# Mutating a minibinder against a Treponema hydrolase

The target, a haloacid dehalogenase-like hydrolase from Treponema: MKQYTSYLFDMGSTLLEFHNSKWNESEILKNGHKRMTSHISGIYGQSIADKIDKEVILPWYDYVEKERKIKRLEYRICEALFLKFGELGIHISYNEIIEILKKDYLDFYNYAHPNEGVIDCLKFLKEKKCKIGVVSNIMYPKEIYLEIFKREGLDLFIDNYTFSYENTYMKPHSSIFLRALMSLNAKISETLMVGDNEKVDVIGAKAVGLKTCLYDKDKKYKQHQADFYINNFMELIDN

The starting 79-residue minibinder: MVKGLDLSQFKGKRITVQPYIEERDYDPETGEYFYIIVYVVAVLNKDGYIIDLLIIERIVPESDFTEDYLKNYPDLVVE

The site centers on the target's helical residues S174, S175, L178, R179, L181 and M182. Around them lie loop residues R72, Y169, H173 and N185 to I188, and helical A207 and V208. All structures and outcomes here are computed, and none has been tested in the laboratory.

Each step mutates the running best and is compared with it. Residues belong to the binder unless marked as the target's.

## 1. V40L/L53M

V40, on strand 3, rests against target S175, and L53, on strand 4, against target L178 and M182. What do longer hydrophobic side chains do here?

The pair is predicted to weaken binding sharply. L40 also reaches target S174 and L178, and M53 keeps the old partners, but Q18 loses its hydrogen bond to target S174 and I50 leaves target L178. The added bulk may displace neighbors.

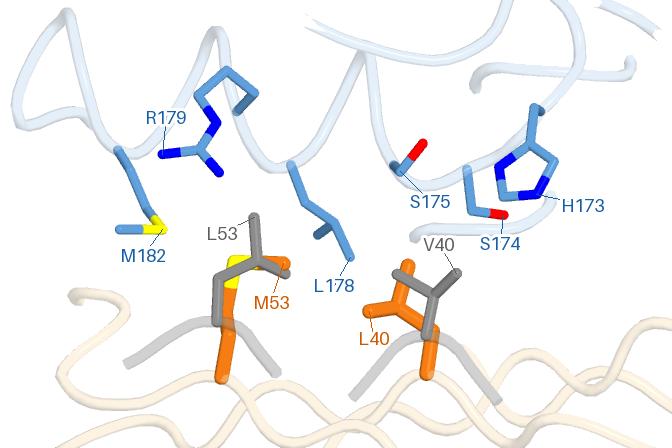
V40L/L53M near target S174, S175, L178 and M182, with old side chains gray, new ones orange and target residues blue. Each close-up shows one of several predicted models, with close polar atoms joined by dashes; the description keeps to bonds found in a majority of the models.

## 2. E22D/G48N/L53Q

Loop residue E22 hydrogen-bonds to target Y169, G48 grazes target K187 and I188, and L53 covers target L178 and M182. How does this trio fare?

It scores far below the running best, and the model cannot place the binder reliably. A polar glutamine plausibly suits the hydrophobic patch poorly, though the other mutations could contribute.

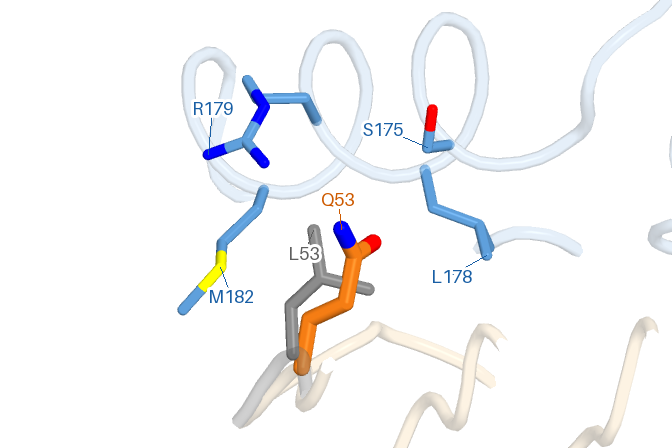
L53Q, overlaid on the earlier pose, near target L178 and M182.

## 3. G31K/I36K/D47E

G31 and I36, on strand 3, have no lasting target contact, while loop residue D47 hydrogen-bonds through its backbone to target K187. What follows from two lysines and a longer acid?

The combination is predicted to stabilize the complex and becomes the running best. E47 keeps the backbone bond and neither lysine engages the target, so the contacts leave the gain unexplained.

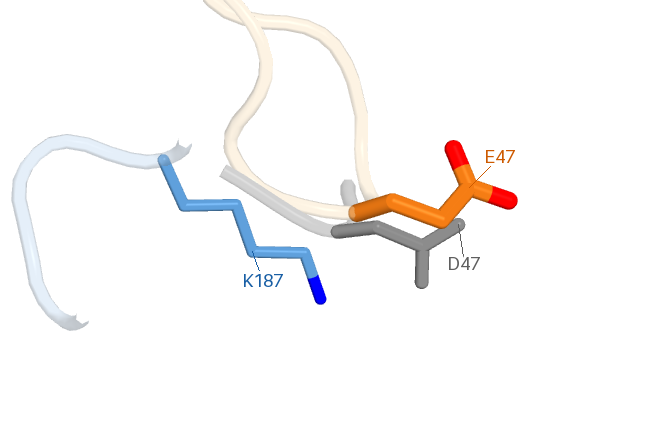
D47E beside target K187.

## 4. Y20E/I55L

Y20, on strand 1, lies against target H173 and S174 and hydrogen-bonds to the latter's backbone. I55, on strand 4, only brushes target Y169. What happens with an acid and a leucine?

They are predicted to boost binding, and both are carried forward. E20 forms a salt bridge with target R72 and hydrogen-bonds to both backbone and side chain of target S174. L55 settles against target Y169 and S175. I21 and E22 also engage target R72, while Q18 loses its bonds to target S174 and A207. Charge pairing and closer packing may both help.

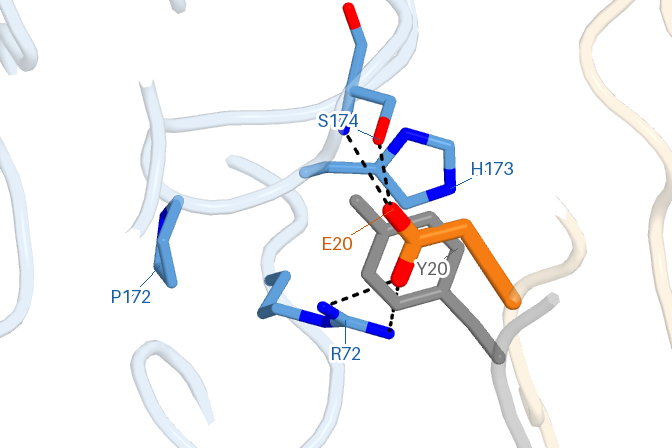
Y20E among target R72, H173 and S174.

## 5. E20R/I21D/E22Q

E20 and E22 form salt bridges with target R72, and the backbone of I21 hydrogen-bonds to it. What if the charges along this stretch are rearranged?

The calculation strongly disfavors the change and finds no dependable binding position. Both bridging acids are gone, and R20 would probably repel the target's arginine.

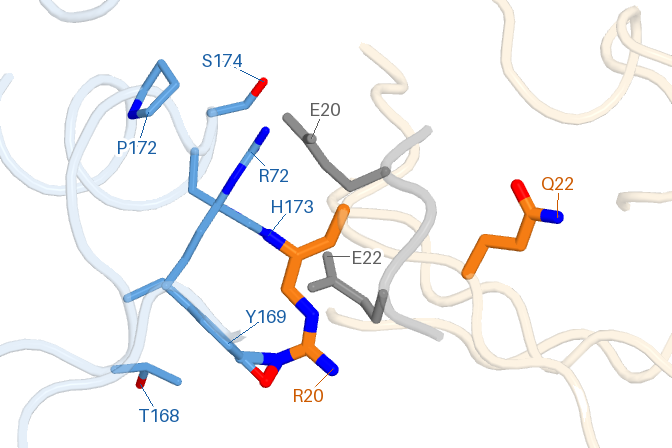
E20R/E22Q near target R72, Y169, H173 and S174.

## 6. E22L/E47D/L53Q

E22 contacts target R72, Y169 and H173, E47 holds target K187 through its backbone, and L53 touches target L178, R179 and M182. How do these replacements compare?

They are predicted to destabilize the complex severely, leaving its arrangement uncertain. L22 cannot form a salt bridge, and Q53 again brings an amide to a hydrophobic surface. Their separate effects are unknown.

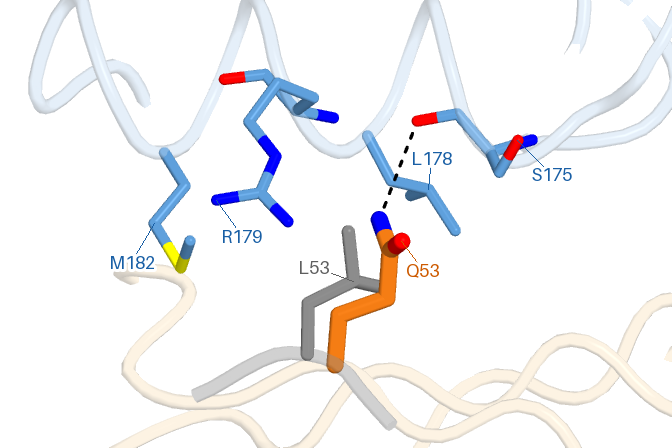
L53Q near target L178, R179 and M182.

## 7. V40L/I50V/L53M

V40 touches target S174 and S175. Loop residue I50 nestles among target L178, L181, M182 and I188, with L53 alongside. What does reshaping this hydrophobic group do?

The variant scores far below the running best and has no trustworthy pose. It repeats the pair from step 1 and trims a carbon from I50, suggesting that shape matters here as well as hydrophobicity.

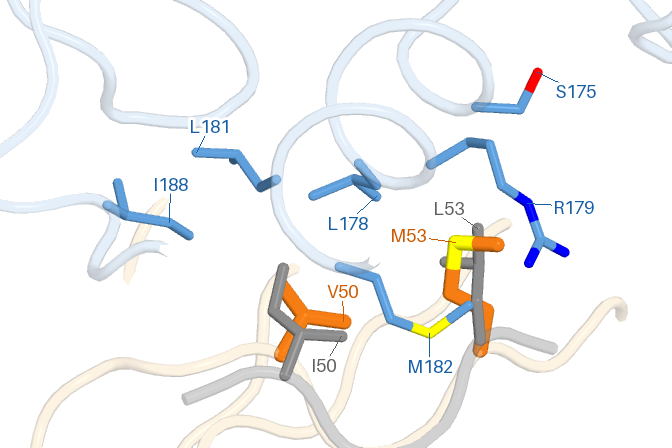
I50V/L53M near target L178, L181, M182 and I188.

## 8. E22V/A42L

E22 pairs with target R72, and the small A42, on strand 3, meets target L178. What is the effect of branched hydrophobic residues at both?

Binding is predicted to diminish greatly, and the binder's placement is unresolved. Valine gives up the charge pair, and leucine may be too large for a gap that a methyl group fills.

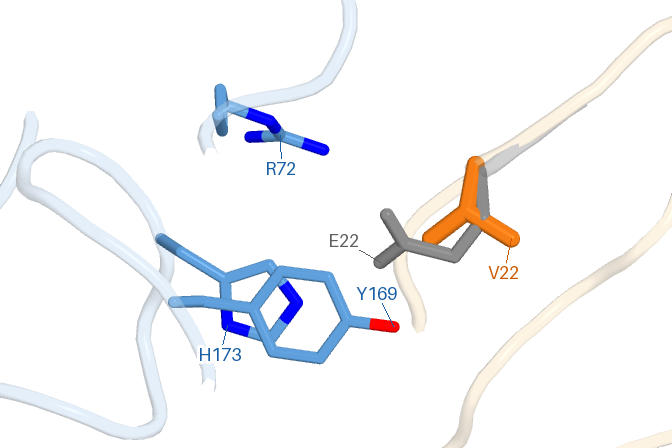
E22V, overlaid on the earlier pose, near target R72, Y169 and H173.

## 9. V40H

V40 sits against target S174 and S175. How does a ring capable of hydrogen bonding behave there?

This single mutation is predicted to weaken binding greatly. H40 does hydrogen-bond to target H173, but E20 loses a bond to target S174, and I21 and E22 lose their links to target R72. As with leucine, a larger residue seems to disturb its neighbors.

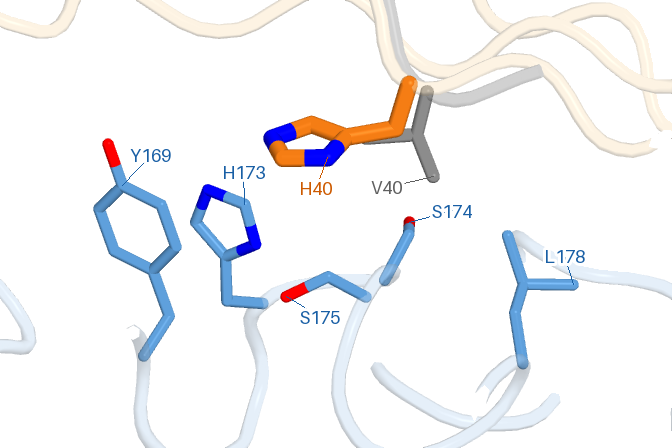
V40H near target H173, S174 and S175.

## 10. G4I/T66K

G4 and T66 lie in loops with no persistent target contact. Does changing them matter?

The variant scores about level with the running best, which is kept. Neither new side chain engages the target. I21 and E22 let go of target R72, hinting that those links are dispensable.

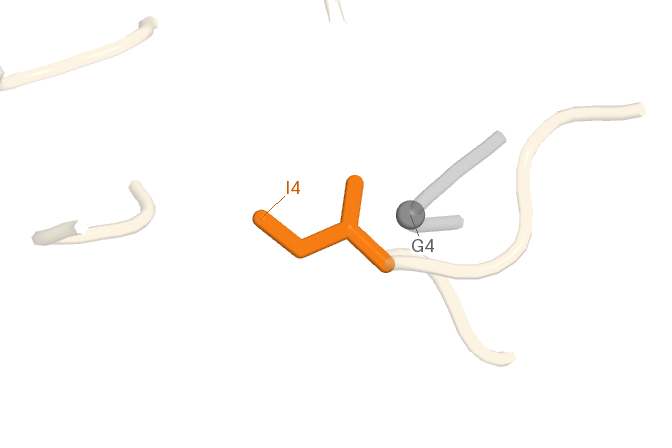
G4I, with no target residue close enough to draw.

## 11. T16E

T16, on strand 1, lightly touches target L178 and I188. What does an acid do at this edge?

The calculation favors it, and it joins the running best. E16 makes only glancing contacts, now including target V208. Q18 regains its hydrogen bond to the backbone of target A207, while E22 loses its contacts with target R72 and H173 and its packing on target Y169. The benefit may come indirectly through Q18, but the contacts do not settle this.

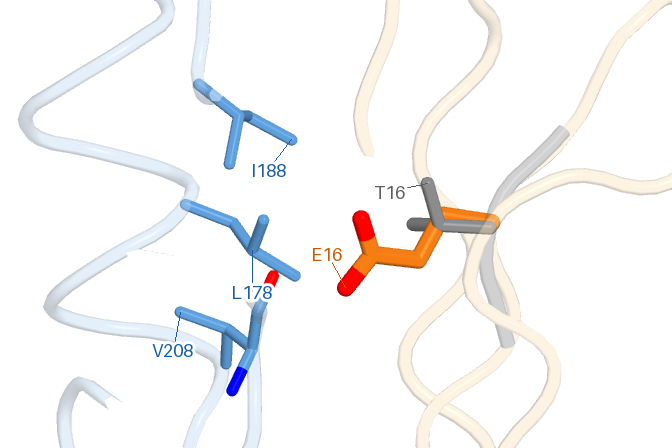
T16E near target L178, I188 and V208.

## 12. E16I/Y49N/I50Y

E16 skims the interface, Y49 lies along target N185, A186 and K187, and I50 fills the hydrophobic patch. What if the aromatic ring moves one position along as the acid is replaced?

The design scores far below the running best. I16 still makes little contact, and N49 merely grazes target N185. Y50 hydrogen-bonds to the backbone of target A186 but misses target L178 and I188. A42, E47 and L55 also lose contacts. Lost packing probably outweighs the new bond and E22's recovered contacts.

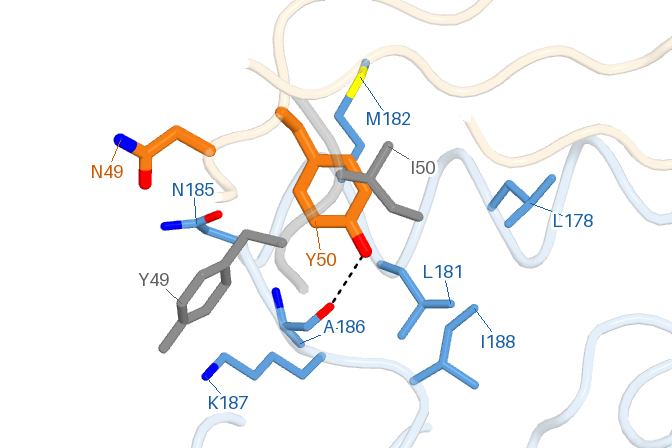
I50Y/Y49N near target L178, L181, M182 and N185 to I188.

## 13. E20P

E20 links target R72, H173 and S174. What does proline do in its place?

It is predicted to destabilize the complex drastically, and no clear pose emerges. Proline offers neither a charge nor side-chain hydrogen bonds, and it may also distort strand 1.

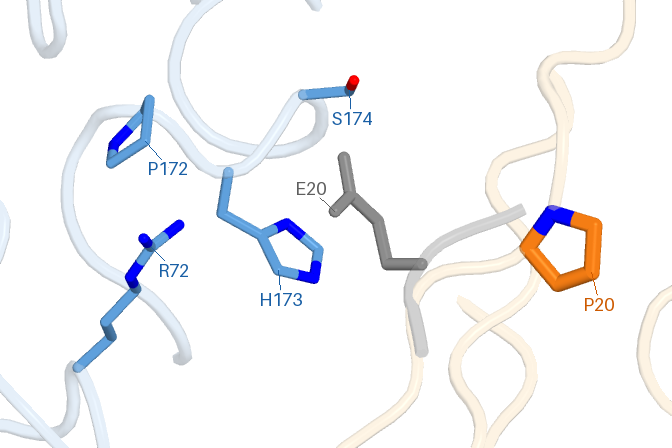
E20P near target R72, H173 and S174.

## 14. I51M

I51, on strand 4, scarcely reaches target M182. Does a longer, flexible side chain make a difference?

Predicted binding is essentially unchanged, and I51 stays. M51 makes the same marginal contact, so this position probably contributes little to the interface.

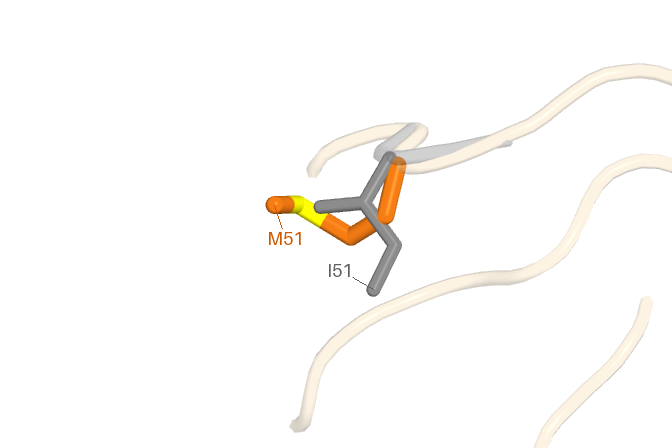
I51M, with no target residue close enough to draw.

## 15. V2A/Q18G/D68E

Loop residues V2 and D68 have no regular target partner. Q18, on strand 1, touches target S174 and V208 and hydrogen-bonds to the backbone of target A207. How does the design respond?

It is heavily disfavored by the calculation, with no reliable docking. Q18G is the likeliest cause, since glycine removes the contacting side chain and tends to loosen strands, but it is not tested alone.

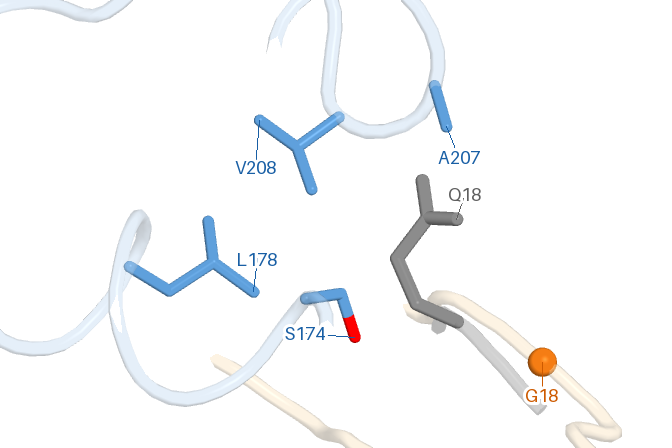
Q18G, overlaid on the earlier pose, near target S174, A207 and V208.

## 16. E22Y/A42S/D52N

E22 now only brushes target Y169, A42 meets target L178, and D52, on strand 4, grazes target M182. What comes of three neutral polar replacements?

They are predicted to diminish binding steeply, and the model settles on no pose. Serine may be unwelcome against the target's leucine, and removing two acids may matter too.

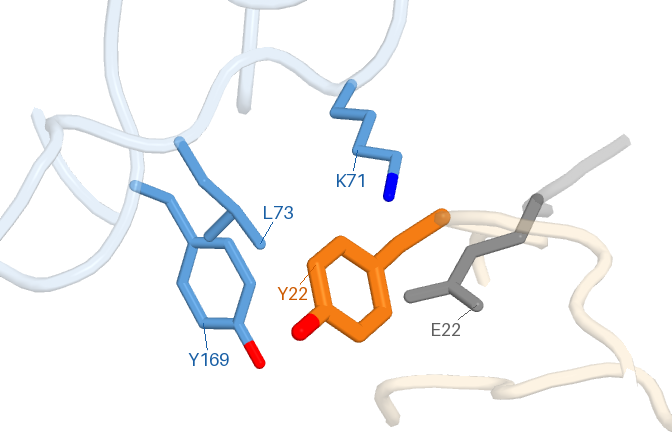
E22Y near target K71, L73 and Y169.

## 17. Q18E/E20Q

Q18 bonds to the backbone of target A207, and E20 pairs with target R72. Can the amide and the acid trade places?

The swap scores far below the running best. Q20 keeps the hydrogen bonds to target S174 but loses the salt bridge. E18 touches only target S174, losing target A207 and V208, while V38 picks up target Y169. Charge placement appears to matter: an amide can donate a hydrogen bond to a backbone carbonyl, which a carboxylate cannot.

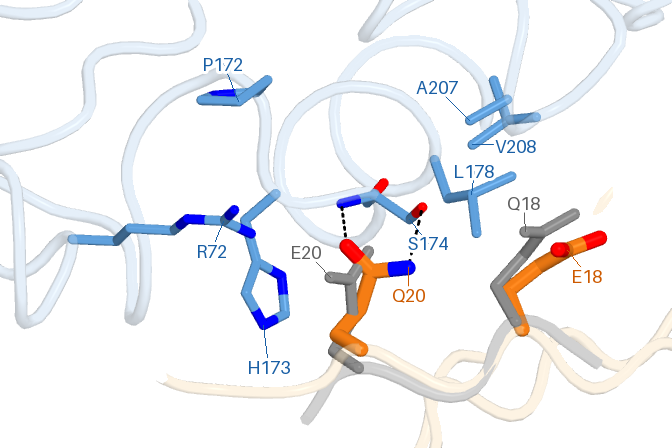
Q18E/E20Q near target R72, S174, A207 and V208.

## The best design

The design from step 11, carrying T16E/Y20E/G31K/I36K/D47E/I55L, scores far above the start and has a confidently predicted interface.

Its sequence: MVKGLDLSQFKGKRIEVQPEIEERDYDPETKEYFYKIVYVVAVLNKEGYIIDLLLIERIVPESDFTEDYLKNYPDLVVE

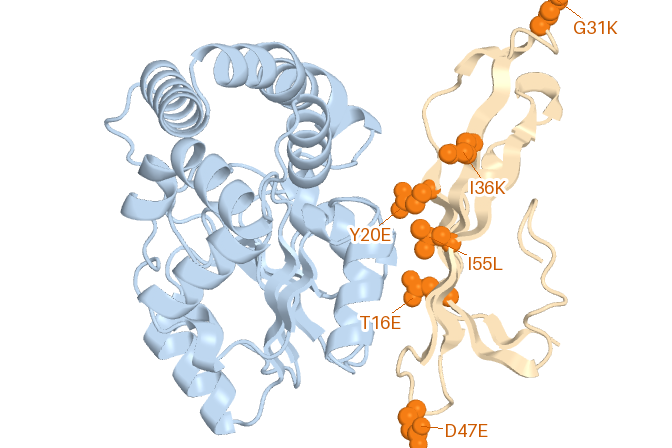
The final complex, with the target pale blue, the binder pale orange and side chains that differ from the start as orange spheres.

## What this target wants

The predictions favor a closely fitted hydrophobic center: I50 and L53 over the target patch around L178 and M182, small A42 against target L178, and compact V40 with L55 at target S175. Y49 covers target N185 to K187, and the backbone of E47 bonds to target K187.

On the polar side, they favor an acid at position 20, bridging target R72 and hydrogen-bonding to target S174, and an amide at 18 for the backbone of target A207. Glutamate is also favored at 16, though it makes little contact. E22's contacts come and go, but every variant replacing it scores much lower, always alongside other mutations.

The calculations argue most directly against histidine at 40 and proline at 20. Combined mutations also caution against leucine at 40, polar or bulkier residues at 42 and 50, glutamine or methionine at 53, and moving the acid from 20 to 18. A new hydrogen bond is not predicted to pay when it costs established packing or neighboring bonds.